# Designing a minibinder against an EthD family reductase

The target is an EthD family reductase from Spongiibacter, possibly a single domain of the full protein.

Target sequence: MIKVSITYKNKEGGKFDHQYYAEQHLPMIKSLLGEACLKYEIDKGVSGPAPGSEPGVIAACHIYSPSQQAFMTAFSSVQKEILADVKNYTDISPAMQINEVVQG

The binder is an 81-residue helical miniprotein that starts as: GEAEKIAMETFEEFLKEIGDDEDFKKIALVIMVSFMFMMGLDFPKPLKELPDEQREEVLEVLKENYPGEFPEIEEKLKKAQ

The site spans a helical stretch of the target from Q68 to K87, a loop from D91 to P94 and a strand from A95 to I98, along with K9 and K11. It mixes hydrophobic side chains, such as F75, L83 and M96, with polar and charged ones.

Every structure and binding effect here is computed, and none is measured. In each round, a script applies changes to the running best, which at first is the starting design. Changed positions always belong to the binder.

## Round 1

Q: The changes are A to N at position 7, E to K at 13, F to I at 14 and I to V at 31. A7 has a backbone hydrogen bond with target Q79, E13 has no lasting contact, F14 rests on target K80, L83 and A84, and I31 meets target L83 and P94. Would this variant be predicted to bind more weakly or more strongly?

A: Much more weakly, the prediction says. N7 hydrogen-bonds to target Q79, K13 grazes target K80, and I14 and V31 still reach target L83. The smaller side chains may cover that leucine less well, though no single change can be blamed.

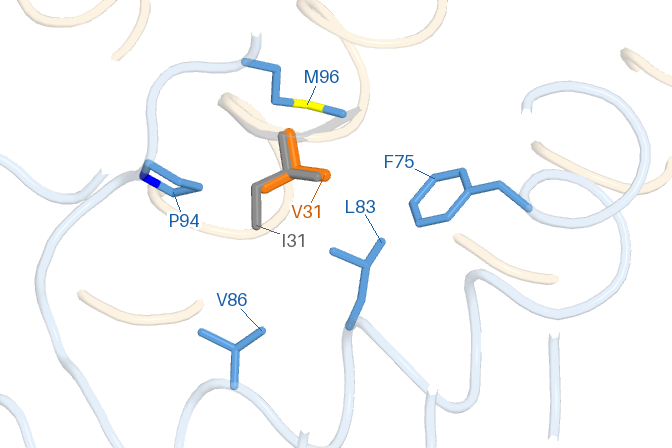
I to V at position 31 near target L83, V86 and P94, with the old side chain gray, the new one orange and target residues blue. Dashes in these pictures mark polar contacts in a single prediction; a bond that most other predictions lack is treated as absent in the text.

## Round 2

Q: T10 lies against target Q79, and Y66 hydrogen-bonds to the backbone of target M96. Do T to E at position 10 and Y to N at 66 raise, lower or preserve predicted binding?

A: They lower it. E10 only brushes target Q79 and K80, and N66 scarcely reaches target M96. Asparagine is probably too short to keep tyrosine's bond to the strand, which may account for part of the loss.

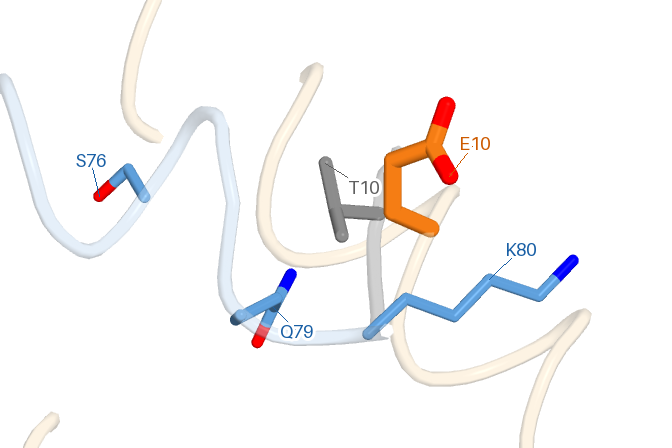
T to E at position 10, with target S76, Q79 and K80.

## Round 3

Q: The changes are I to K at position 6, A to L at 7, M to L at 38 and E to D at 64. I6 grazes target S76 and S77, A7 bonds with target Q79, M38 covers target M96 and I98, and E64 pairs with target K11. Can you tell whether predicted binding improves or worsens?

A: It improves, and this becomes the running best. K6 hydrogen-bonds to target S77, L7 adds packing against target F75 and S76, L38 sits on target M96 and Q97, and D64 forms a salt bridge with target K9. Extra hydrophobic coverage and the new polar bonds plausibly share the credit.

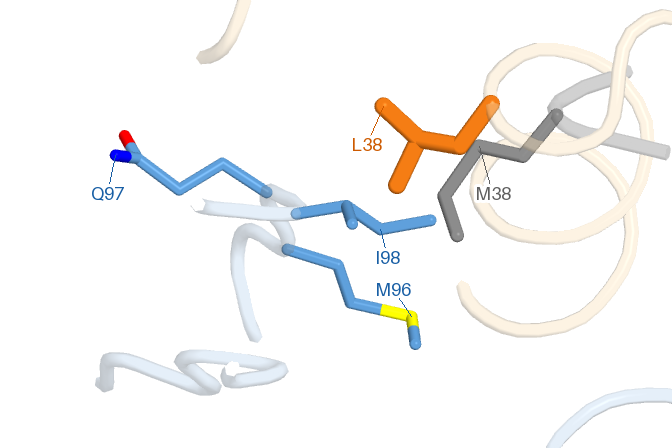
M to L at position 38, with target M96, Q97 and I98.

## Round 4

Q: The changes are E to H at position 17, I to L at 31, F to H at 35 and N to T at 65. E17 forms a salt bridge with target K80, I31 meets target L83 and P94, F35 nestles among target F71, M72, F75 and M96, and N65 bonds to the backbone of target P94. Would you expect weaker or stronger binding?

A: Far weaker binding is predicted, and the binder cannot be placed reliably. Losing a charge pair while putting a polar ring in a hydrophobic patch is a possible cause.

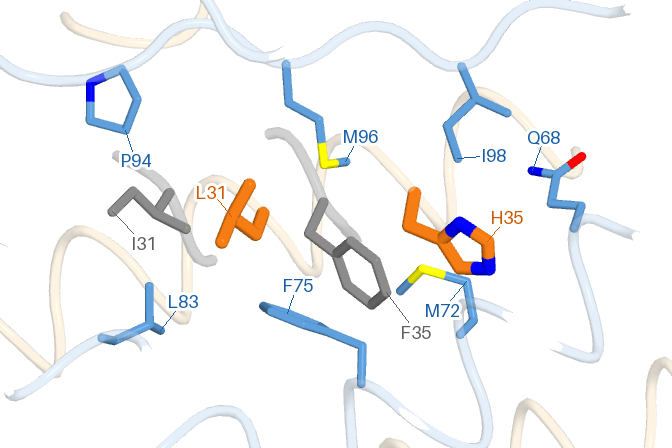
F to H at position 35 and I to L at 31, with target M72, F75, L83 and P94.

## Round 5

Q: E17 pairs with target K80, and F35 occupies the patch around target F75. Do E to Q at position 17 and F to Y at 35 raise, lower or preserve modelled binding?

A: They lower it sharply, leaving no trustworthy arrangement of the complex. Glutamine removes a charge and tyrosine adds a hydroxyl. The lost salt bridge may matter, but this round cannot separate the two.

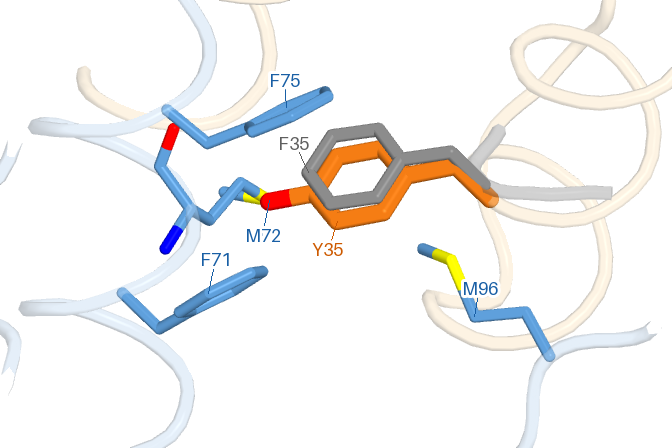
F to Y at position 35, with target F71, M72, F75 and M96.

## Round 6

Q: The changes are E to Y at position 17, L to E at 38, M to I at 39 and N to E at 65. E17 pairs with target K80, L38 lies on target M96 and Q97, M39 touches target Q68, F71, M72 and I98, and N65 bonds to target P94. Does predicted binding improve or worsen?

A: It worsens greatly, again without a dependable bound structure. All three variants lacking E17 share this fate, which suggests its charge matters, although each carries other changes.

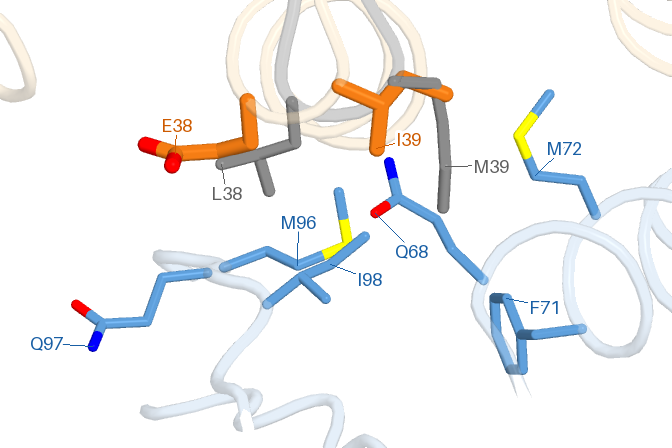
M to I at position 39 and L to E at 38, with target Q68, M72, M96 and I98.

## Round 7

Q: The changes are K to A at position 6, L to S at 7, F to D at 14 and F to I at 24. K6 bonds to target S77, L7 covers target F75, S76 and Q79, and both phenylalanines press on target L83 and A84. Would the modelled complex be weaker or stronger?

A: Much weaker, most likely. A6 loses contact, S7 keeps only target S76, D14 only target K80, and I24 only target K87. Stripping hydrophobic cover from the target's helical stretch is the probable cost.

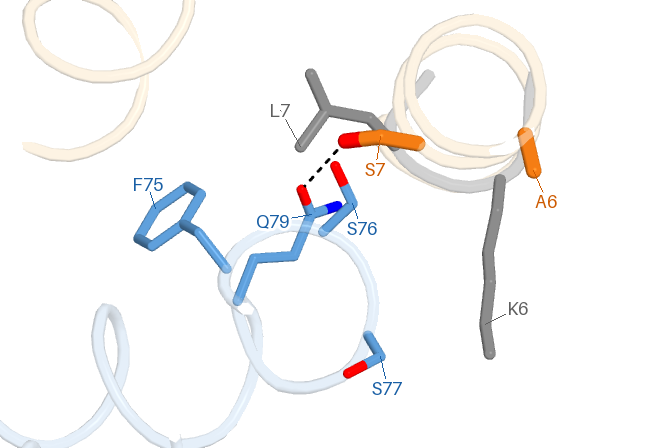
L to S at position 7 and K to A at 6, with target F75, S76, S77 and Q79.

## Round 8

Q: The changes are F to L at position 14, F to Y at 35, V to A at 61 and Y to F at 66. F14 rests on target K80, L83 and A84, F35 fills the hydrophobic patch, V61 grazes target S93, and Y66 bonds to target M96. Is predicted binding raised, lowered or preserved?

A: It is roughly preserved, and the running best stays. L14 keeps the same partners, Y35 meets target F71 and F75, A61 makes no lasting contact, and F66 loses the hydrogen bond. In this combination, tyrosine at 35 and the missing bond both seem tolerable.

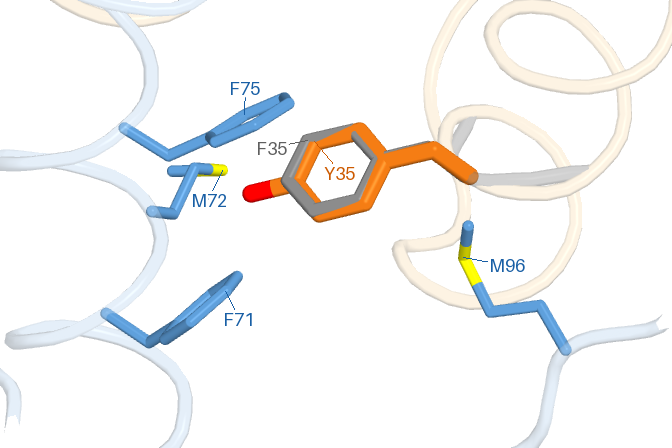
F to Y at position 35, with target F71, M72, F75 and M96.

## Round 9

Q: L7 covers target F75, S76 and Q79, while F35 touches target F71, M72, F75 and M96. Can you tell whether L to A at position 7 and F to K at 35 improve or worsen computed binding?

A: They worsen it. A7 retains only its backbone bond with target Q79. K35 hydrogen-bonds to target S76 and Q79 but leaves target F71 and M96. The new polar bonds apparently do not repay the lost packing.

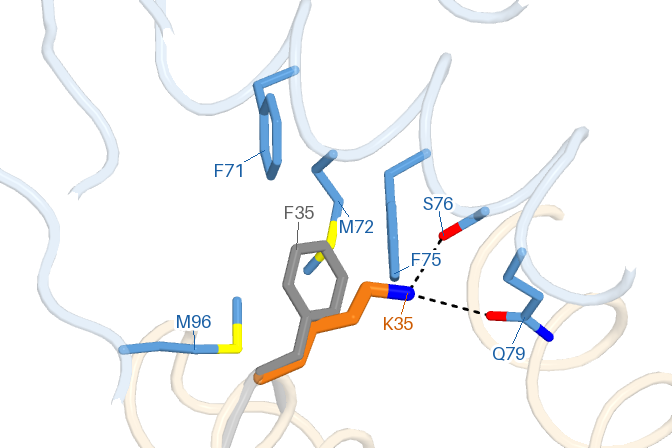
F to K at position 35, with target M72, F75, S76 and Q79.

## Round 10

Q: The changes are F to R at position 11, F to V at 24, K to M at 26 and F to M at 35. F11 and F24 both touch target L83, K26 sits near the like-charged target K11, and F35 fills the hydrophobic patch. Would you expect weaker or stronger binding?

A: Far weaker, by prediction. R11 skims target Q79, V24 keeps only target K87, M26 grazes target S93, and M35 loses target M72. Uncovering target L83 and removing aromatic bulk may outweigh any relief from charge repulsion.

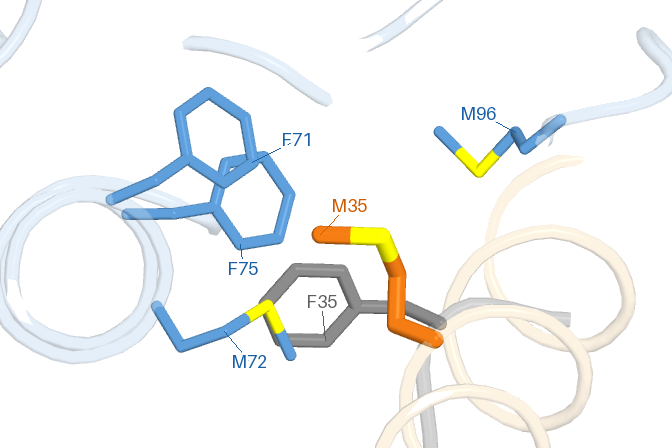
F to M at position 35, with target F71, M72, F75 and M96.

## Round 11

Q: In the running best, E13 forms a salt bridge with target K80, and F35 sits among target F71, M72, F75 and M96. Do E to K at position 13 and F to Y at 35 raise, lower or preserve predicted binding?

A: They lower it. Y35 keeps the same neighbours, but K13 has no stable partner. Since tyrosine is tolerated in round 8, the charge reversal beside target K80 is the likelier cause.

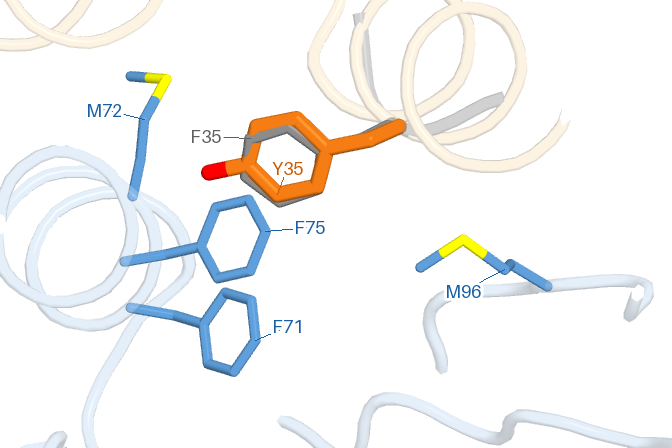
F to Y at position 35, with target F71, M72, F75 and M96.

## Round 12

Q: The changes are K to I at position 6, T to N at 10, F to P at 35 and D to E at 64. K6 bonds to target S77, T10 lies against target Q79 and K80, F35 fills its patch, and D64 pairs with target K9. Does modelled binding improve or worsen?

A: It worsens. I6 rests on target S76 and N10 hydrogen-bonds to target S76 and Q79, but P35 keeps only target M72 and F75, and E64 loses contact. Proline, which lacks a backbone NH, may also strain the binder's second helix.

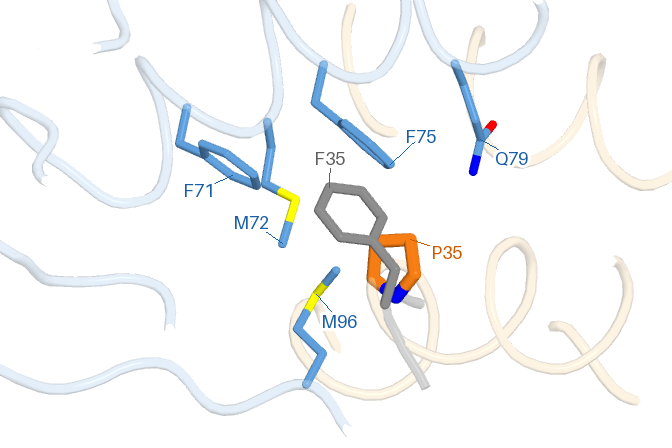
F to P at position 35, with target F71, M72, F75 and M96.

## Round 13

Q: The changes are M to S at position 32, S to M at 34, F to V at 35 and Y to V at 66. M32 touches target F75 and L83, while S34, F35 and Y66 all contact target M96. Would this variant be predicted to bind more weakly or more strongly?

A: Much more weakly in the prediction, with no reliable placement from which to read contacts. Smaller side chains at 32 and 35 might hollow out the hydrophobic centre of the interface.

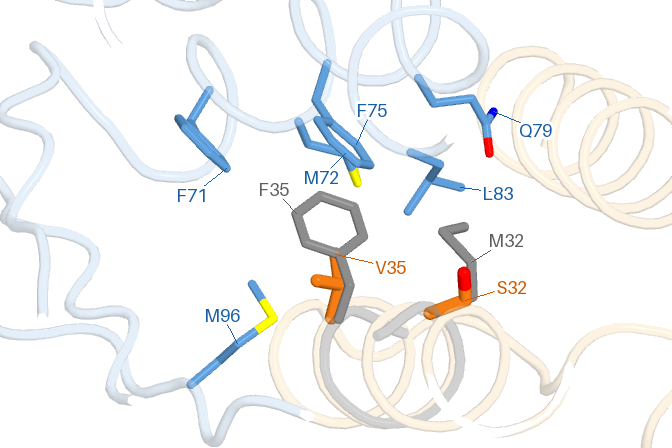
F to V at position 35 and M to S at 32, laid onto the earlier design's pose, with target F71, F75, L83 and M96.

## Round 14

Q: The changes are L to Y at position 7, I to H at 27, V to H at 30 and F to L at 35. L7 and F35 share target F75, I27 touches target D91, and V30 touches target S93. Is computed binding raised, lowered or preserved?

A: It is lowered greatly. Y7 gains target M72, H27 keeps target D91, and H30 hydrogen-bonds to target S93, while L35 loses target F71 and M72. Poorer packing around 35 may contribute, but the contacts do not fully explain so large a drop.

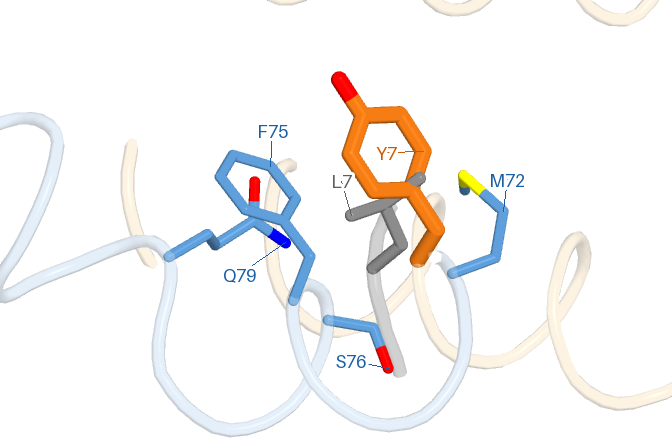
L to Y at position 7, with target M72, F75, S76 and Q79.

## Round 15

Q: T10 lies against target Q79 and K80, and M32 against target F75 and L83. Can you tell whether T to S at position 10 and M to E at 32 improve or worsen predicted binding?

A: Neither; the prediction looks neutral, and the changes are not kept. S10 only skims threonine's partners, and E32 hydrogen-bonds to target Q79, perhaps offsetting the lost methionine packing.

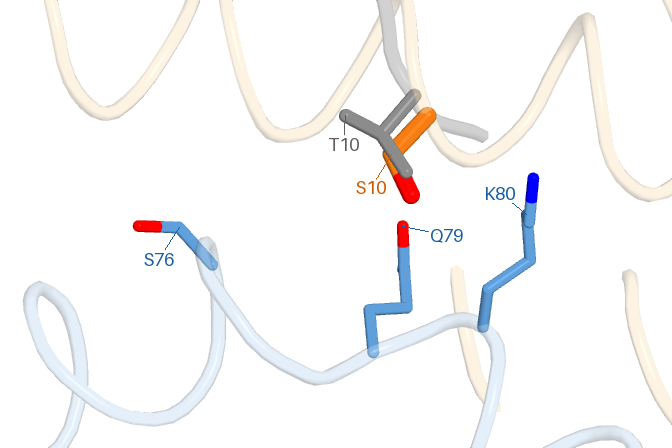
T to S at position 10, with target S76, Q79 and K80.

## Round 16

Q: The changes are F to H at position 24, I to V at 27, A to V at 28 and V to E at 61. F24 rests on target L83, A84 and K87, I27 touches target D91, A28 has no lasting contact, and V61 grazes target S93. Would you expect weaker or stronger binding?

A: Stronger binding is predicted, and this becomes the running best. H24 keeps target A84 and K87 and hydrogen-bonds to the backbone of target L83. V27 adds target S93, V28 reaches target L83, and E61 forms a salt bridge with target K11. The set probably benefits from adding polar bonds while keeping that leucine covered.

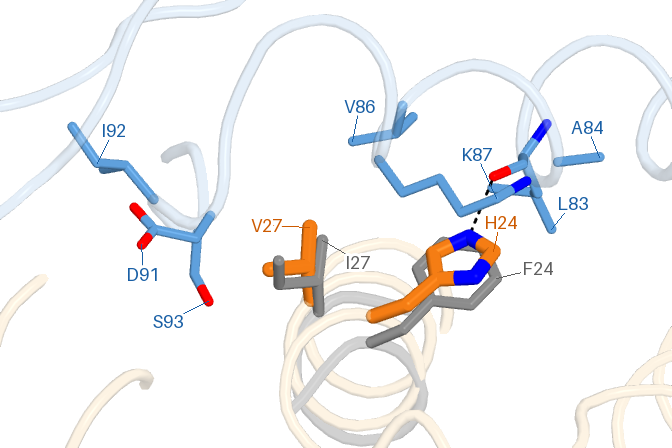
I to V at position 27 and F to H at 24, with target L83, A84, K87, D91 and S93.

## Round 17

Q: K6 hydrogen-bonds to target S77, and F14 rests on target K80, L83 and A84. Do K to Q at position 6 and F to W at 14 raise, lower or preserve predicted binding?

A: They lower it. Q6 loses contact, and although W14 keeps the same partners, the salt bridge between binder E13 and target K80 disappears. Either the missing lysine bond or crowding by the larger ring could be responsible.

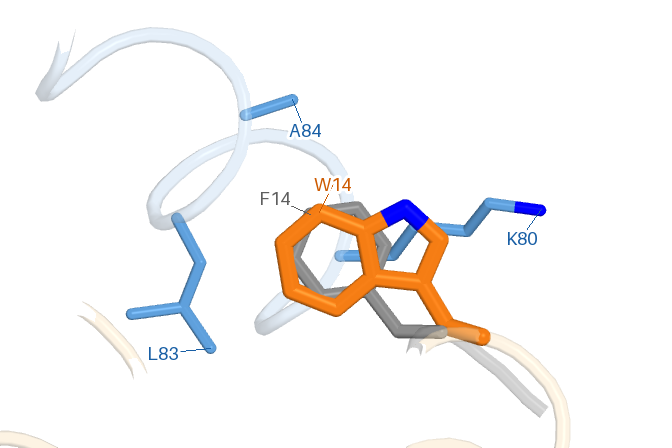
F to W at position 14, with target K80, L83 and A84.

## Round 18

Q: H24 bonds to target L83 and touches target A84 and K87, while M39 lies against target Q68, M72 and I98. Do H to W at position 24 and M to E at 39 improve or worsen modelled binding?

A: They worsen it. W24 reproduces histidine's contacts, whereas E39 hydrogen-bonds to target Q68 but loses target I98. A charge beside hydrophobic residues is the more likely problem, though it is not tested alone.

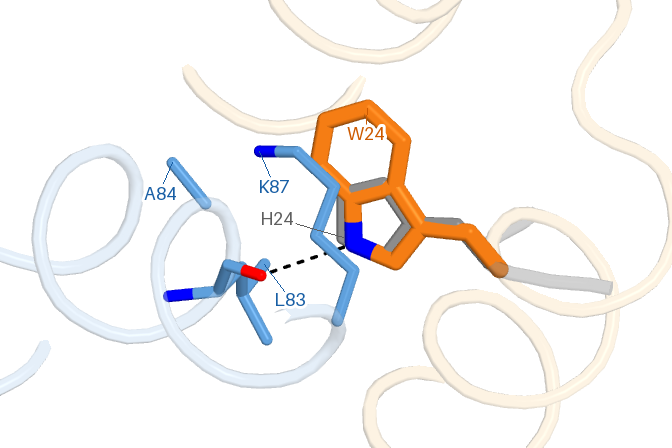
H to W at position 24, with target L83, A84 and K87.

## Round 19

Q: T10 lies against target Q79 and K80, and E53 has no lasting target contact. With T to G at position 10 and E to K at 53, would you expect weaker or stronger binding?

A: Stronger, according to the prediction, and both changes are kept. G10 only brushes threonine's partners and K53 makes no stable contact, but binder K6 now leans on target S76 and binder E13 on target K80. Removing the side chain may let the first helix settle closer, although an effect of K53 cannot be excluded.

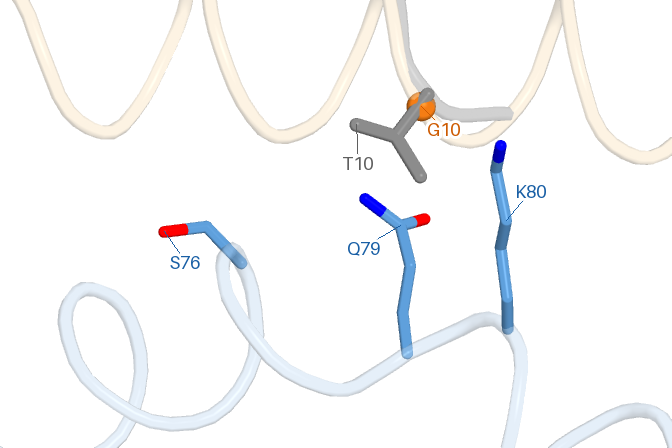
T to G at position 10, with target S76, Q79 and K80.

## What the target wants from a binder

The overall best design carries the changes from rounds 3, 16 and 19 and is predicted to bind far better than the start, with a confidently modelled interface.

Final sequence: GEAEKKLMEGFEEFLKEIGDDEDHKKVVLVIMVSFMFLMGLDFPKPLKELPDKQREEVLEELKDNYPGEFPEIEEKLKKAQ

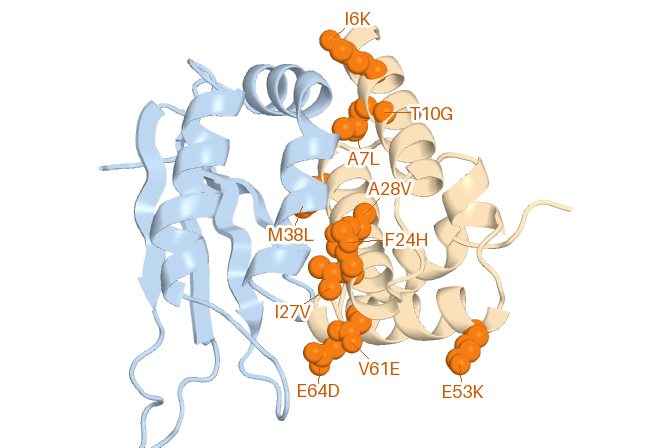
The whole final complex, with the target pale blue, the binder pale orange and side chains that differ from the start as orange spheres.

The predictions favor a hydrophobic centre. Binder L7, F35, L38 and M39 cover the surface around target M72, F75, M96 and I98, while binder F14, V28 and I31 surround target L83. Phenylalanine is the best-supported choice at 35, with tyrosine tolerated in one combination. Position 14 appears to suit phenylalanine or leucine, and position 24 a ring, with histidine also offering a hydrogen bond.

Around that centre, they favor acidic side chains facing the target's lysines: binder E13 and E17 at target K80, and binder E61 and D64 near target K9 and K11. Binder K6, N65 and Y66 add hydrogen bonds, and position 10 can be very small.

The predictions argue against removing the negative charge at 13 or 17, putting small or charged residues at 14 or 35, and introducing acids at 38 or 39. Because every round combines changes, these preferences remain inferences about individual positions.